# Side-chain requirements of a minibinder for hydroxymyristoyl-ACP dehydratase

A glutamate, carried on a helix amid mostly aromatic and aliphatic side chains, is the most distinctive residue of this site on the hydroxymyristoyl-ACP dehydratase of Aquimarina. The binder directed at it is a 77-residue minibinder. Every structure here is predicted, and every effect on binding is a computational judgement of the modelled interface, with nothing measured.

Target sequence: MTTLSILKELPYQKPFLFVDRIIHVNEQQITGTYTFLEDEYFYKGHQKKEPVTPGFILIECMSQIGLVSLGIYLFRNELRDEPLGVAITDTNIHFYTSVLPGEKVTVISDKEYFKFNILKCKMVMYDSKQNLIAKGTITAKLTP

Starting binder: HEITVDDMLDDGDLMARLEGMSDEEIYAEIFKAIYDRMEAQYPDVFNSGEHVNELLRELREKAPLAQAVLDALKRRR

Predicted structure:
């Protein structure tokens, strides 16, 4: 399974798609990137103050790159008629640095647990200068 | 504060904006309108790091609604 085929299998479309590229993937780890657009719908409050990417949007981006994309890879040998089902059951993410409109992020995700269609990943998100944006864990139930 | 397919279909300003758009563009406009309604329900916390798990759950639950509204619009024809 190629990194491009993972992108094609993501069950998301704009404006709820936060994956531009999968750089590297194996059974234990995935790395991907996304660039937040200047005109994303979640920035419209900018007329009052400088807009930043909301924390729950950052968690969704981390989830799509680090968990859902890895889940697609882990199920690569199973035939599906439906997109991979994903129900996030737990998140524990700490935030260190804001993400501004136009900024590129890199997500690195390590598999901690994958049994009974439950996938738990430890993730970190970096900006283009390699500053830590966020880190922690996301857990989801997958339905192949 | 439940947002439904009918709520979106009854939004005259939204429906007027959709004239002449592709299915992809319609989906995006509906999704953005749903997001706006969600944000209006949580005005104090939407721009903060608080309640991120609840807001994420809400967003993910409402994301399929955009497709459901698009499908309903296509059936009106």
């Amino acid at each position: 399974m190629t990194t491009l085929s993972i992108l094609k299998e993501l069950p998301y479309q704009k404006p709820f798609l936060f994956v531009d590229r999968i750089i590297h993937v194996n059974e234990q780890q995935i790395t991907g990137t996304y660039t937040f657009l200047e005109d994303e719908y979640f920035y419209k409050g900018h007329q009052k103050k400088e807009p930043v990417t909301p924390g729950f949007i950052l968690i969704e981006c981390m989830s799509q790159i680090g968990l859902v994309s890895l889940g697609i890879y882990l199920f690569r040998n199973e035939l599906r008629d439906e997109p991979l089902g994903v129900a996030i059951t737990d998140t524990n993410i700490h935030f260190y640095t804001s993400v501004l409109p136009g900024e590129k992020v890199t997500v690195i995700s390590d598999k901690e647990y994958f049994k009974f269609n439950i996938l738990k990943c430890k993730m970190v998100m970096y900006d283009s200068k390699q500053n830590l944006i966020a880190k922690g864990t996301i857990t989801a139930k997958l339905t192949p | 504060h439940e947002i439904t397919v009918d709520d979106m279909l009854d939004d005259g300003d939204l429906m007027a904006r959709l004239e002449g758009m592709s299915d992809e563009e319609i989906y995006a406009e509906i999704f953005k309108a749903i997001y706006d309604r969600m944000e209006a329900q949580y005005p104090d916390v939407f721009n903060s790091g608080e309640h991120v798990n609840e807001l994420l759950r809400e967003l993910r639950e409402k994301a399929p609604l955009a497709q459901a509204v698009l499908d309903a619009l296509k059936r009106r024809r």

The binder meets the target mainly through two helices. Helix 3 lies against target Pro15 and Tyr41, while helix 4 runs past target Phe56 towards the glutamate, Glu60. Each round mutates the parent sequence, meaning the best design so far.

Round 1. F31S, F46D and R60Y together give a far poorer predicted binder. In the parent sequence, Phe31 rests on target Pro15, Phe16 and Tyr41, the loop residue Phe46 covers target Phe56, and Arg60 forms a salt bridge with target Glu60. The variant cannot be placed reliably on the target. Lost aromatic packing and a lost charge pair are both plausible causes.

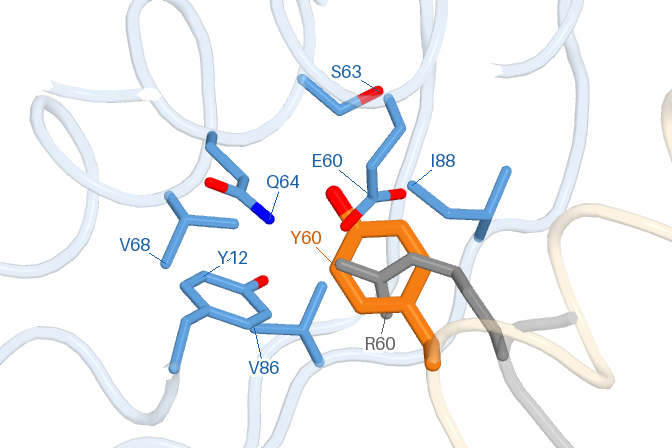
R60Y near target Tyr12, Glu60 and Ile88, with the old side chain in gray, the new one in orange and target residues in blue. Only one of the repeated predictions is pictured each time, with dashes for its possible hydrogen bonds; the description keeps to bonds found in a majority of the models.

Round 2. R60E alone makes the design a much poorer predicted binder. From helix 4, binder Arg60 hydrogen-bonds to target Tyr12 and lies along Ile88, besides pairing with Glu60. No dependable pose emerges with glutamate, which probably brings a negative charge up against the target's own carboxylate.

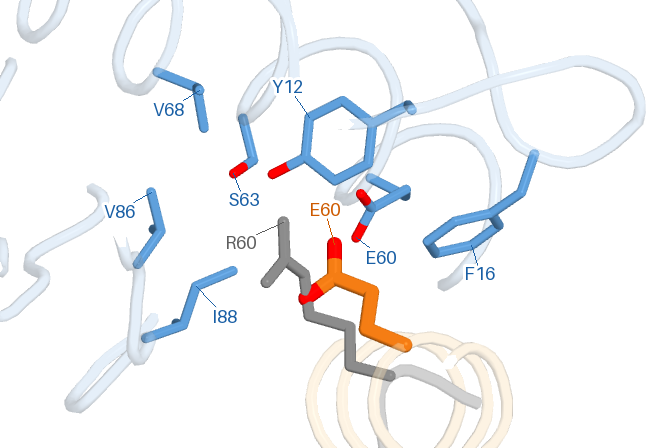
R60E laid onto the parent's pose, among target Tyr12, Glu60 and Ile88.

Round 3. With K32F, the result is a far poorer predicted binder. Lys32, in binder helix 3, lies against target Tyr41. A phenylalanine might in principle stack on that ring, but the variant's placement is uncertain, perhaps because a rigid, uncharged side chain cannot stand in for a flexible one with a water-loving tip.

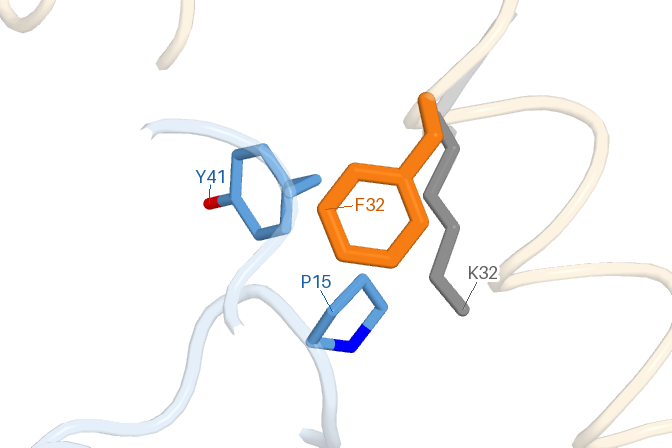
K32F superimposed on the parent's pose, beside target Pro15 and Tyr41.

Round 4. The helix 3 mutations Y27R, F31H and K32P yield a much poorer predicted binder. The original residues together cover target Gln13, Pro15, Phe16 and Tyr41, whereas the variant has no trustworthy docked position. Proline tends to break helices, and the other two mutations make the packing face more polar, so any of them could be responsible.

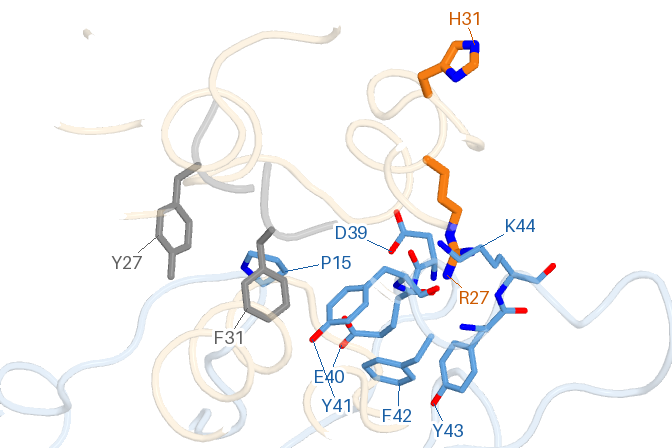
Y27R and F31H laid onto the parent's pose, near target Pro15, Tyr41 and Phe42.

Round 5. K32R produces a far poorer predicted binder. Arginine keeps both the positive charge and the contact with target Tyr41. Elsewhere, binder Val52 leaves target Gly55, and binder Arg60 replaces Ala63 against target Phe16. These small rearrangements do not explain so large a drop, but charge alone appears insufficient at position 32.

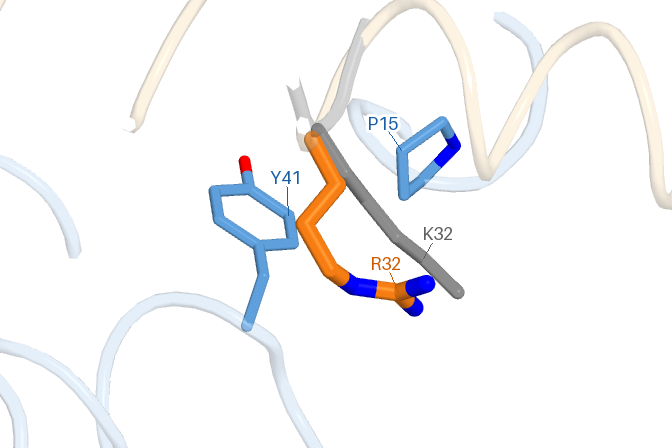
K32R next to target Pro15 and Tyr41.

Round 6. Combining K32M, Y35L and M38E leads to a much poorer predicted binder. In helix 3 of the parent sequence, Tyr35 sits in an aromatic cluster of target Tyr41, Phe42 and Phe56, and Met38 also touches that last ring. The variant finds no convincing pose. Leucine may fill the cluster less well, and glutamate would put a charge beside a nonpolar surface, though neither effect can be separated from the loss of binder Lys32.

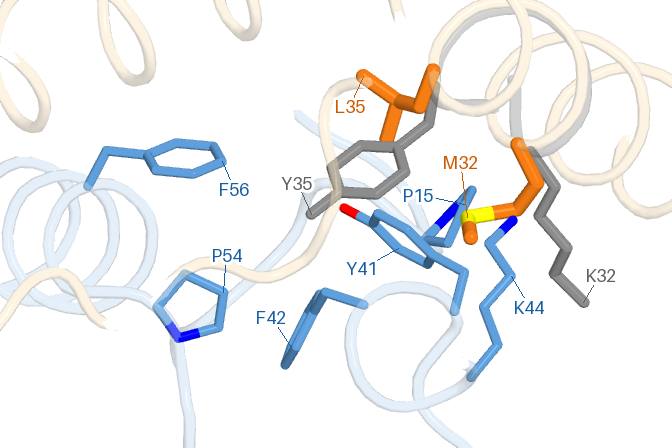
Y35L and K32M superimposed on the parent's pose, with target Tyr41, Phe42 and Phe56.

Round 7. The variant carrying F46H, L55I and L59T is a far poorer predicted binder. All three original side chains touch target Phe56, and of their replacements only Ile55 does. The new histidine meets the target's His46 instead, and binder Thr59 retains only target Phe16. Binder Val45 gains contact with Phe56, but thinner hydrophobic cover over that ring remains a likely cause.

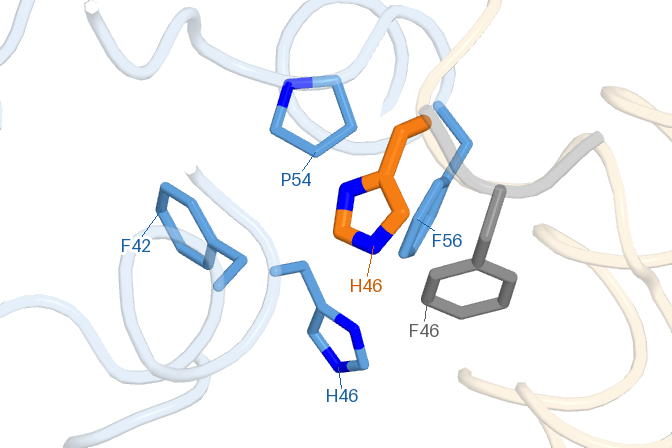
F46H among target Phe42, His46, Pro54 and Phe56.

Round 8. A28N, N53Q and R60S make a much poorer predicted binder. In the parent sequence, the small Ala28 fits against target Pro15, Asn53 hydrogen-bonds to target Thr91, and Arg60 pairs with target Glu60. The variant's position is too uncertain to assign contacts. Serine is presumably too short to replace arginine, although the other mutations may contribute.

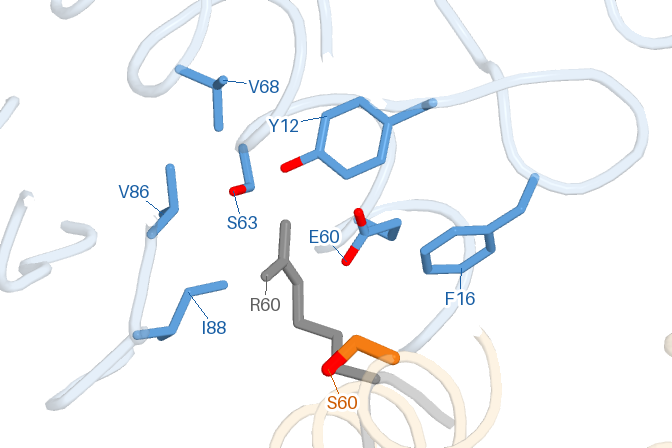
R60S laid onto the parent's pose, facing target Tyr12, Glu60 and Ile88.

Round 9. R60L on its own gives a far poorer predicted binder. Leucine could offer nonpolar surface to target Ile88, but it cannot reproduce arginine's bonds to target Tyr12 and Glu60, and no reliable pose is found. Since a neutral residue also fares badly, repulsion is probably only part of the explanation for round 2.

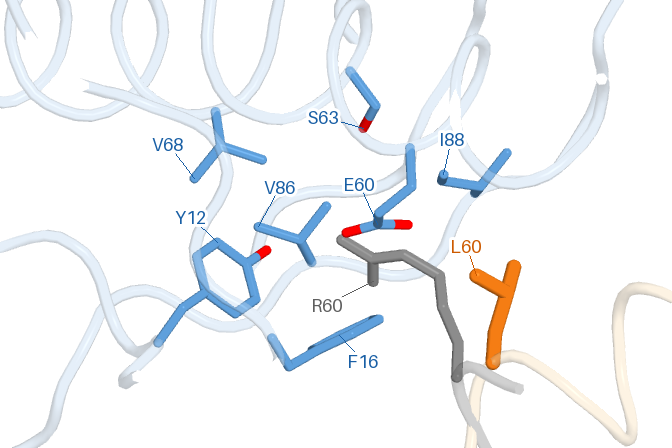
R60L superimposed on the parent's pose, near target Tyr12, Glu60 and Ile88.

Round 10. N53L gives a better predicted binder. This helix 4 position trades its hydrogen bond to target Thr91 for packing against Ile88 and Asp90. Among other adjustments, binder Lys32 gains target Pro15, and binder Leu56 moves from target Ile59 to Phe56. The hydrogen bond seems dispensable, perhaps because leucine is less costly to withdraw from water than an amide. This variant becomes the parent sequence.

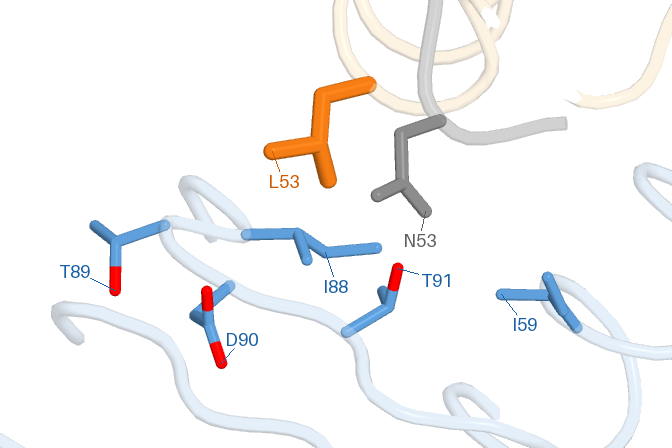
N53L beside target Ile88, Asp90 and Thr91.

Round 11. Introducing N47Y results in a much poorer predicted binder. Asn47, in the binder's loop, has no lasting contact with the target, whereas tyrosine reaches target Lys48 and Pro54. Further contacts appear elsewhere, while binder Leu53 loses target Ile88. That loss is not a clear explanation, and added contacts evidently need not improve a design.

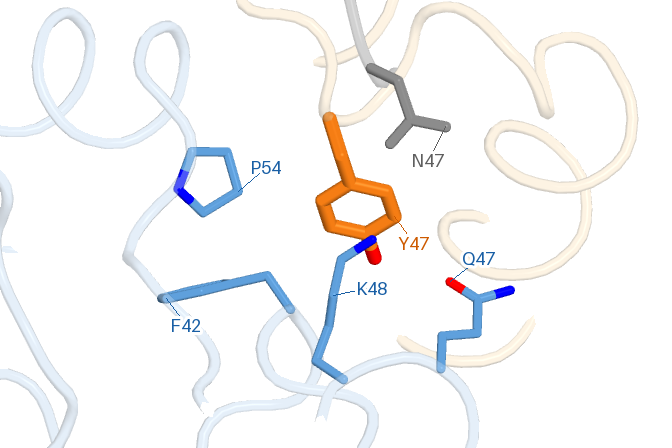
N47Y near target Phe42, Lys48 and Pro54.

Round 12. K32V, L56V and R60Q amount to a poorer predicted binder. Binder Val32 keeps target Pro15 and Tyr41, and Val56 keeps target Phe56 while exchanging Glu60 for Ile59. Binder Gln60 hydrogen-bonds to target Glu60 but lacks the salt bridge and the bond to Tyr12. This partial substitute may be why the decline is milder than with other replacements of Arg60, although the parent sequence and accompanying mutations also differ.

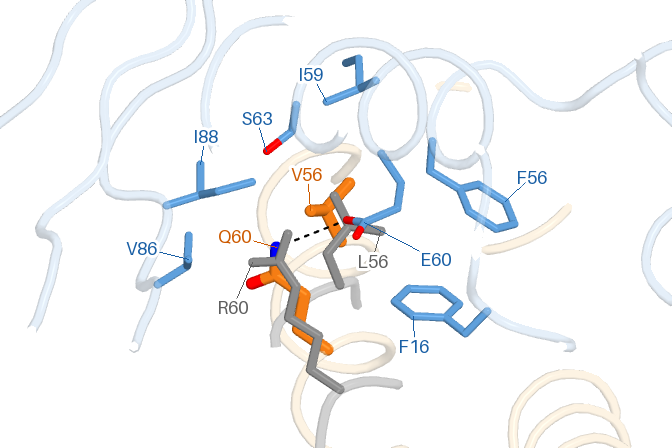
R60Q and L56V with target Phe16, Phe56, Ile59 and Glu60.

Round 13. Y27I leaves the design a far poorer predicted binder. Binder Tyr27 lies against Gln13 and Pro15 of a target loop, whereas isoleucine only grazes Lys14 and Pro15. Binder Ala28 and Lys32 also lose target Pro15, and Phe31 loses target Phe16, suggesting that the tyrosine's broad ring helps seat this stretch of helix 3.

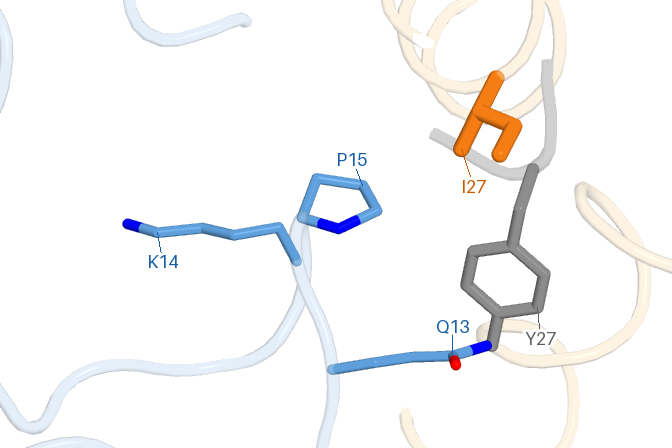
Y27I alongside target Gln13, Lys14 and Pro15.

Round 14. Together, N47Q, L56H and L59F make a better predicted binder. Binder His56 keeps leucine's packing, adds target Ile59 and hydrogen-bonds to Glu60. Binder Phe59 extends beyond target Phe16 and Phe56 to Phe18, Ile57 and Glu60, while position 47 still has no persistent contact. The pose shifts, and binder Arg60 gains a hydrogen bond to the backbone of target Val86. An added partner for the glutamate and fuller packing may both help, but neither is tested alone. All three mutations enter the parent sequence.

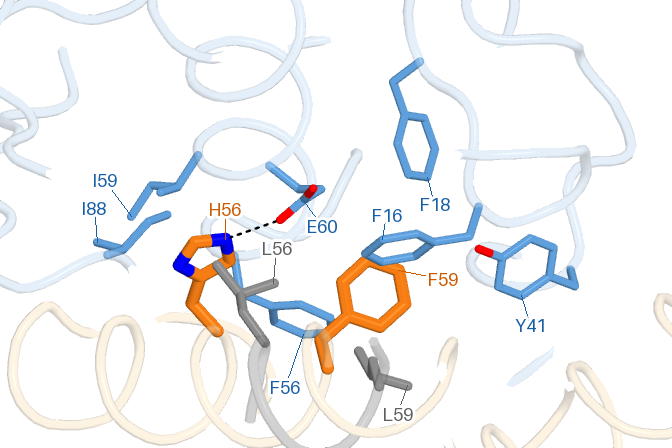
L56H and L59F among target Phe16, Phe18, Phe56 and Glu60.

Round 15. With Q47Y, predicted binding is about the same. Unlike glutamine, the tyrosine settles against target Gly45, His46 and Pro54, but binder Met38 loses target Phe56 and Arg60 loses its bond to target Tyr12. Gains and losses may cancel. As in round 11, a tyrosine here adds contacts without benefit, and the parent sequence stands.

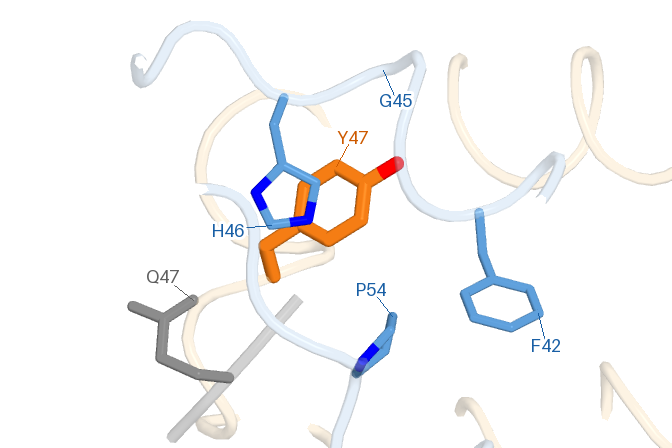
Q47Y near target Gly45, His46 and Pro54, with the parent laid onto the new pose.

Round 16. L53D, F59L and K62I yield a comparable predicted binder. Binder Asp53 hydrogen-bonds to target Thr91, which Leu53 touches in the parent sequence. Leu59 keeps the phenylalanine's contacts except target Phe18, and position 62 engages the target neither before nor after. Unless the mutations offset one another, neither Leu53 nor Phe59 is essential in this background. None of the three is carried forward.

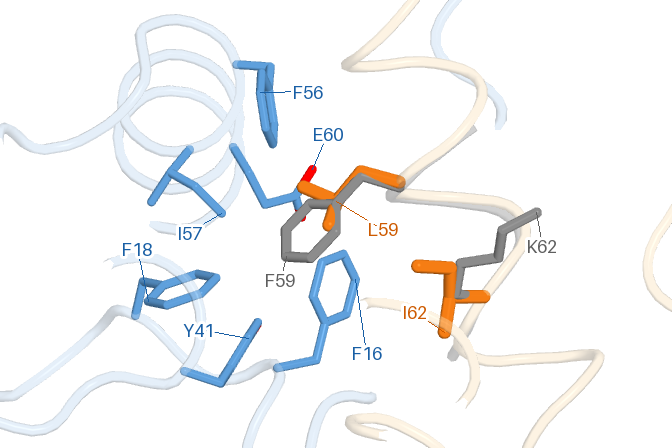
F59L and K62I, shown with target Phe16, Phe18, Phe56 and Ile57.

Round 17. The set Y27R, Y35K and A63M produces a much poorer predicted binder. Binder Arg27 hydrogen-bonds to target Gln13 but gives up Pro15, and Lys35 bonds to the backbone of target Lys44 but gives up Phe56. Binder Met63 reaches past target Phe16 to Tyr12 and Glu60. The new hydrogen bonds probably fail to repay the lost aromatic packing, and methionine may also crowd binder Arg60.

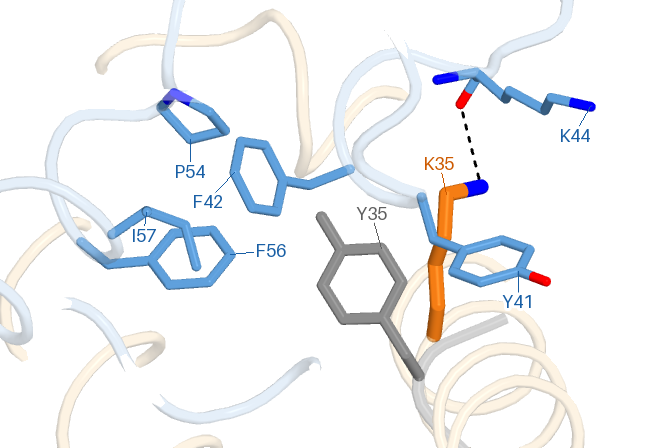
Y35K among target Tyr41, Phe42, Lys44 and Phe56.

Round 18. H51R leaves predicted binding essentially unchanged. Neither side chain at this binder loop position makes sustained contact with the target, which fits the neutral result. The parent sequence keeps His51.

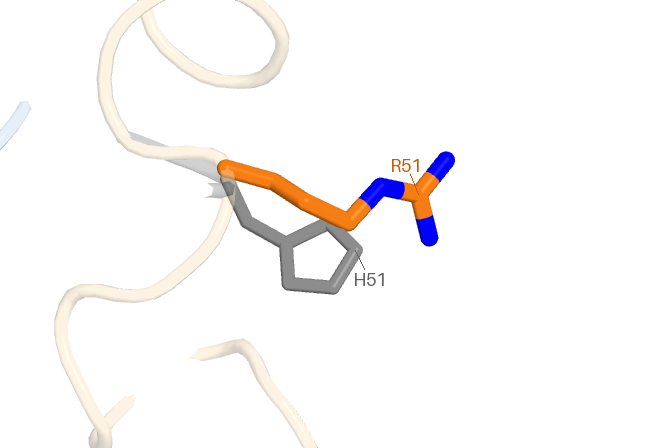
H51R, with no target residue close enough to be drawn.

The best design overall is that of round 14, which carries N47Q, N53L, L56H and L59F. It is a better predicted binder than the starting design, and its interface is modelled with confidence.

Final binder: HEITVDDMLDDGDLMARLEGMSDEEIYAEIFKAIYDRMEAQYPDVFQSGEHVLELHREFREKAPLAQAVLDALKRRR

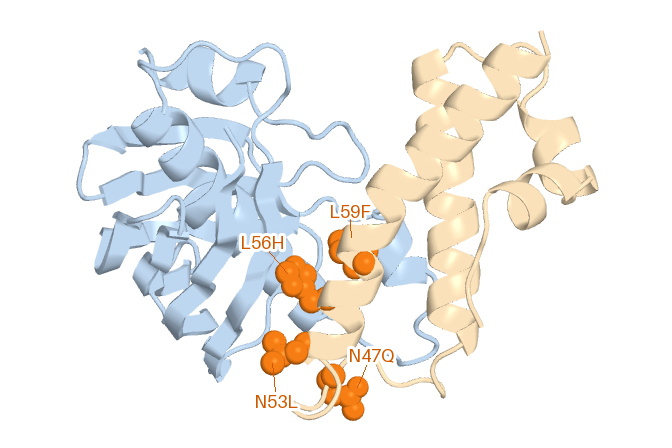
The whole final complex, with the target in pale blue, the binder in pale orange and side chains that differ from the start as orange spheres.

Against this target, the predictions favor polar partners for Glu60 set within broad hydrophobic packing. On binder helix 4, that means arginine at position 60 for the salt bridge and, less certainly, histidine at 56 for a further hydrogen bond. Position 59 suits phenylalanine or leucine against target Phe16 and Phe56. Leucine is preferred to asparagine at 53, although aspartate is tolerated in one combination.

On binder helix 3, the predictions favor Tyr27 against target Pro15 and Lys32 against target Tyr41. Aromatic residues at binder positions 31 and 35, and at 46 in the loop, also seem worth keeping, though that evidence comes from combined mutations. Loop positions 47 and 51 show no gain when mutated alone, and tyrosine at 47 can be costly. The main changes to avoid are replacing Arg60 or Lys32 and exchanging the binder's interface rings for smaller or charged side chains.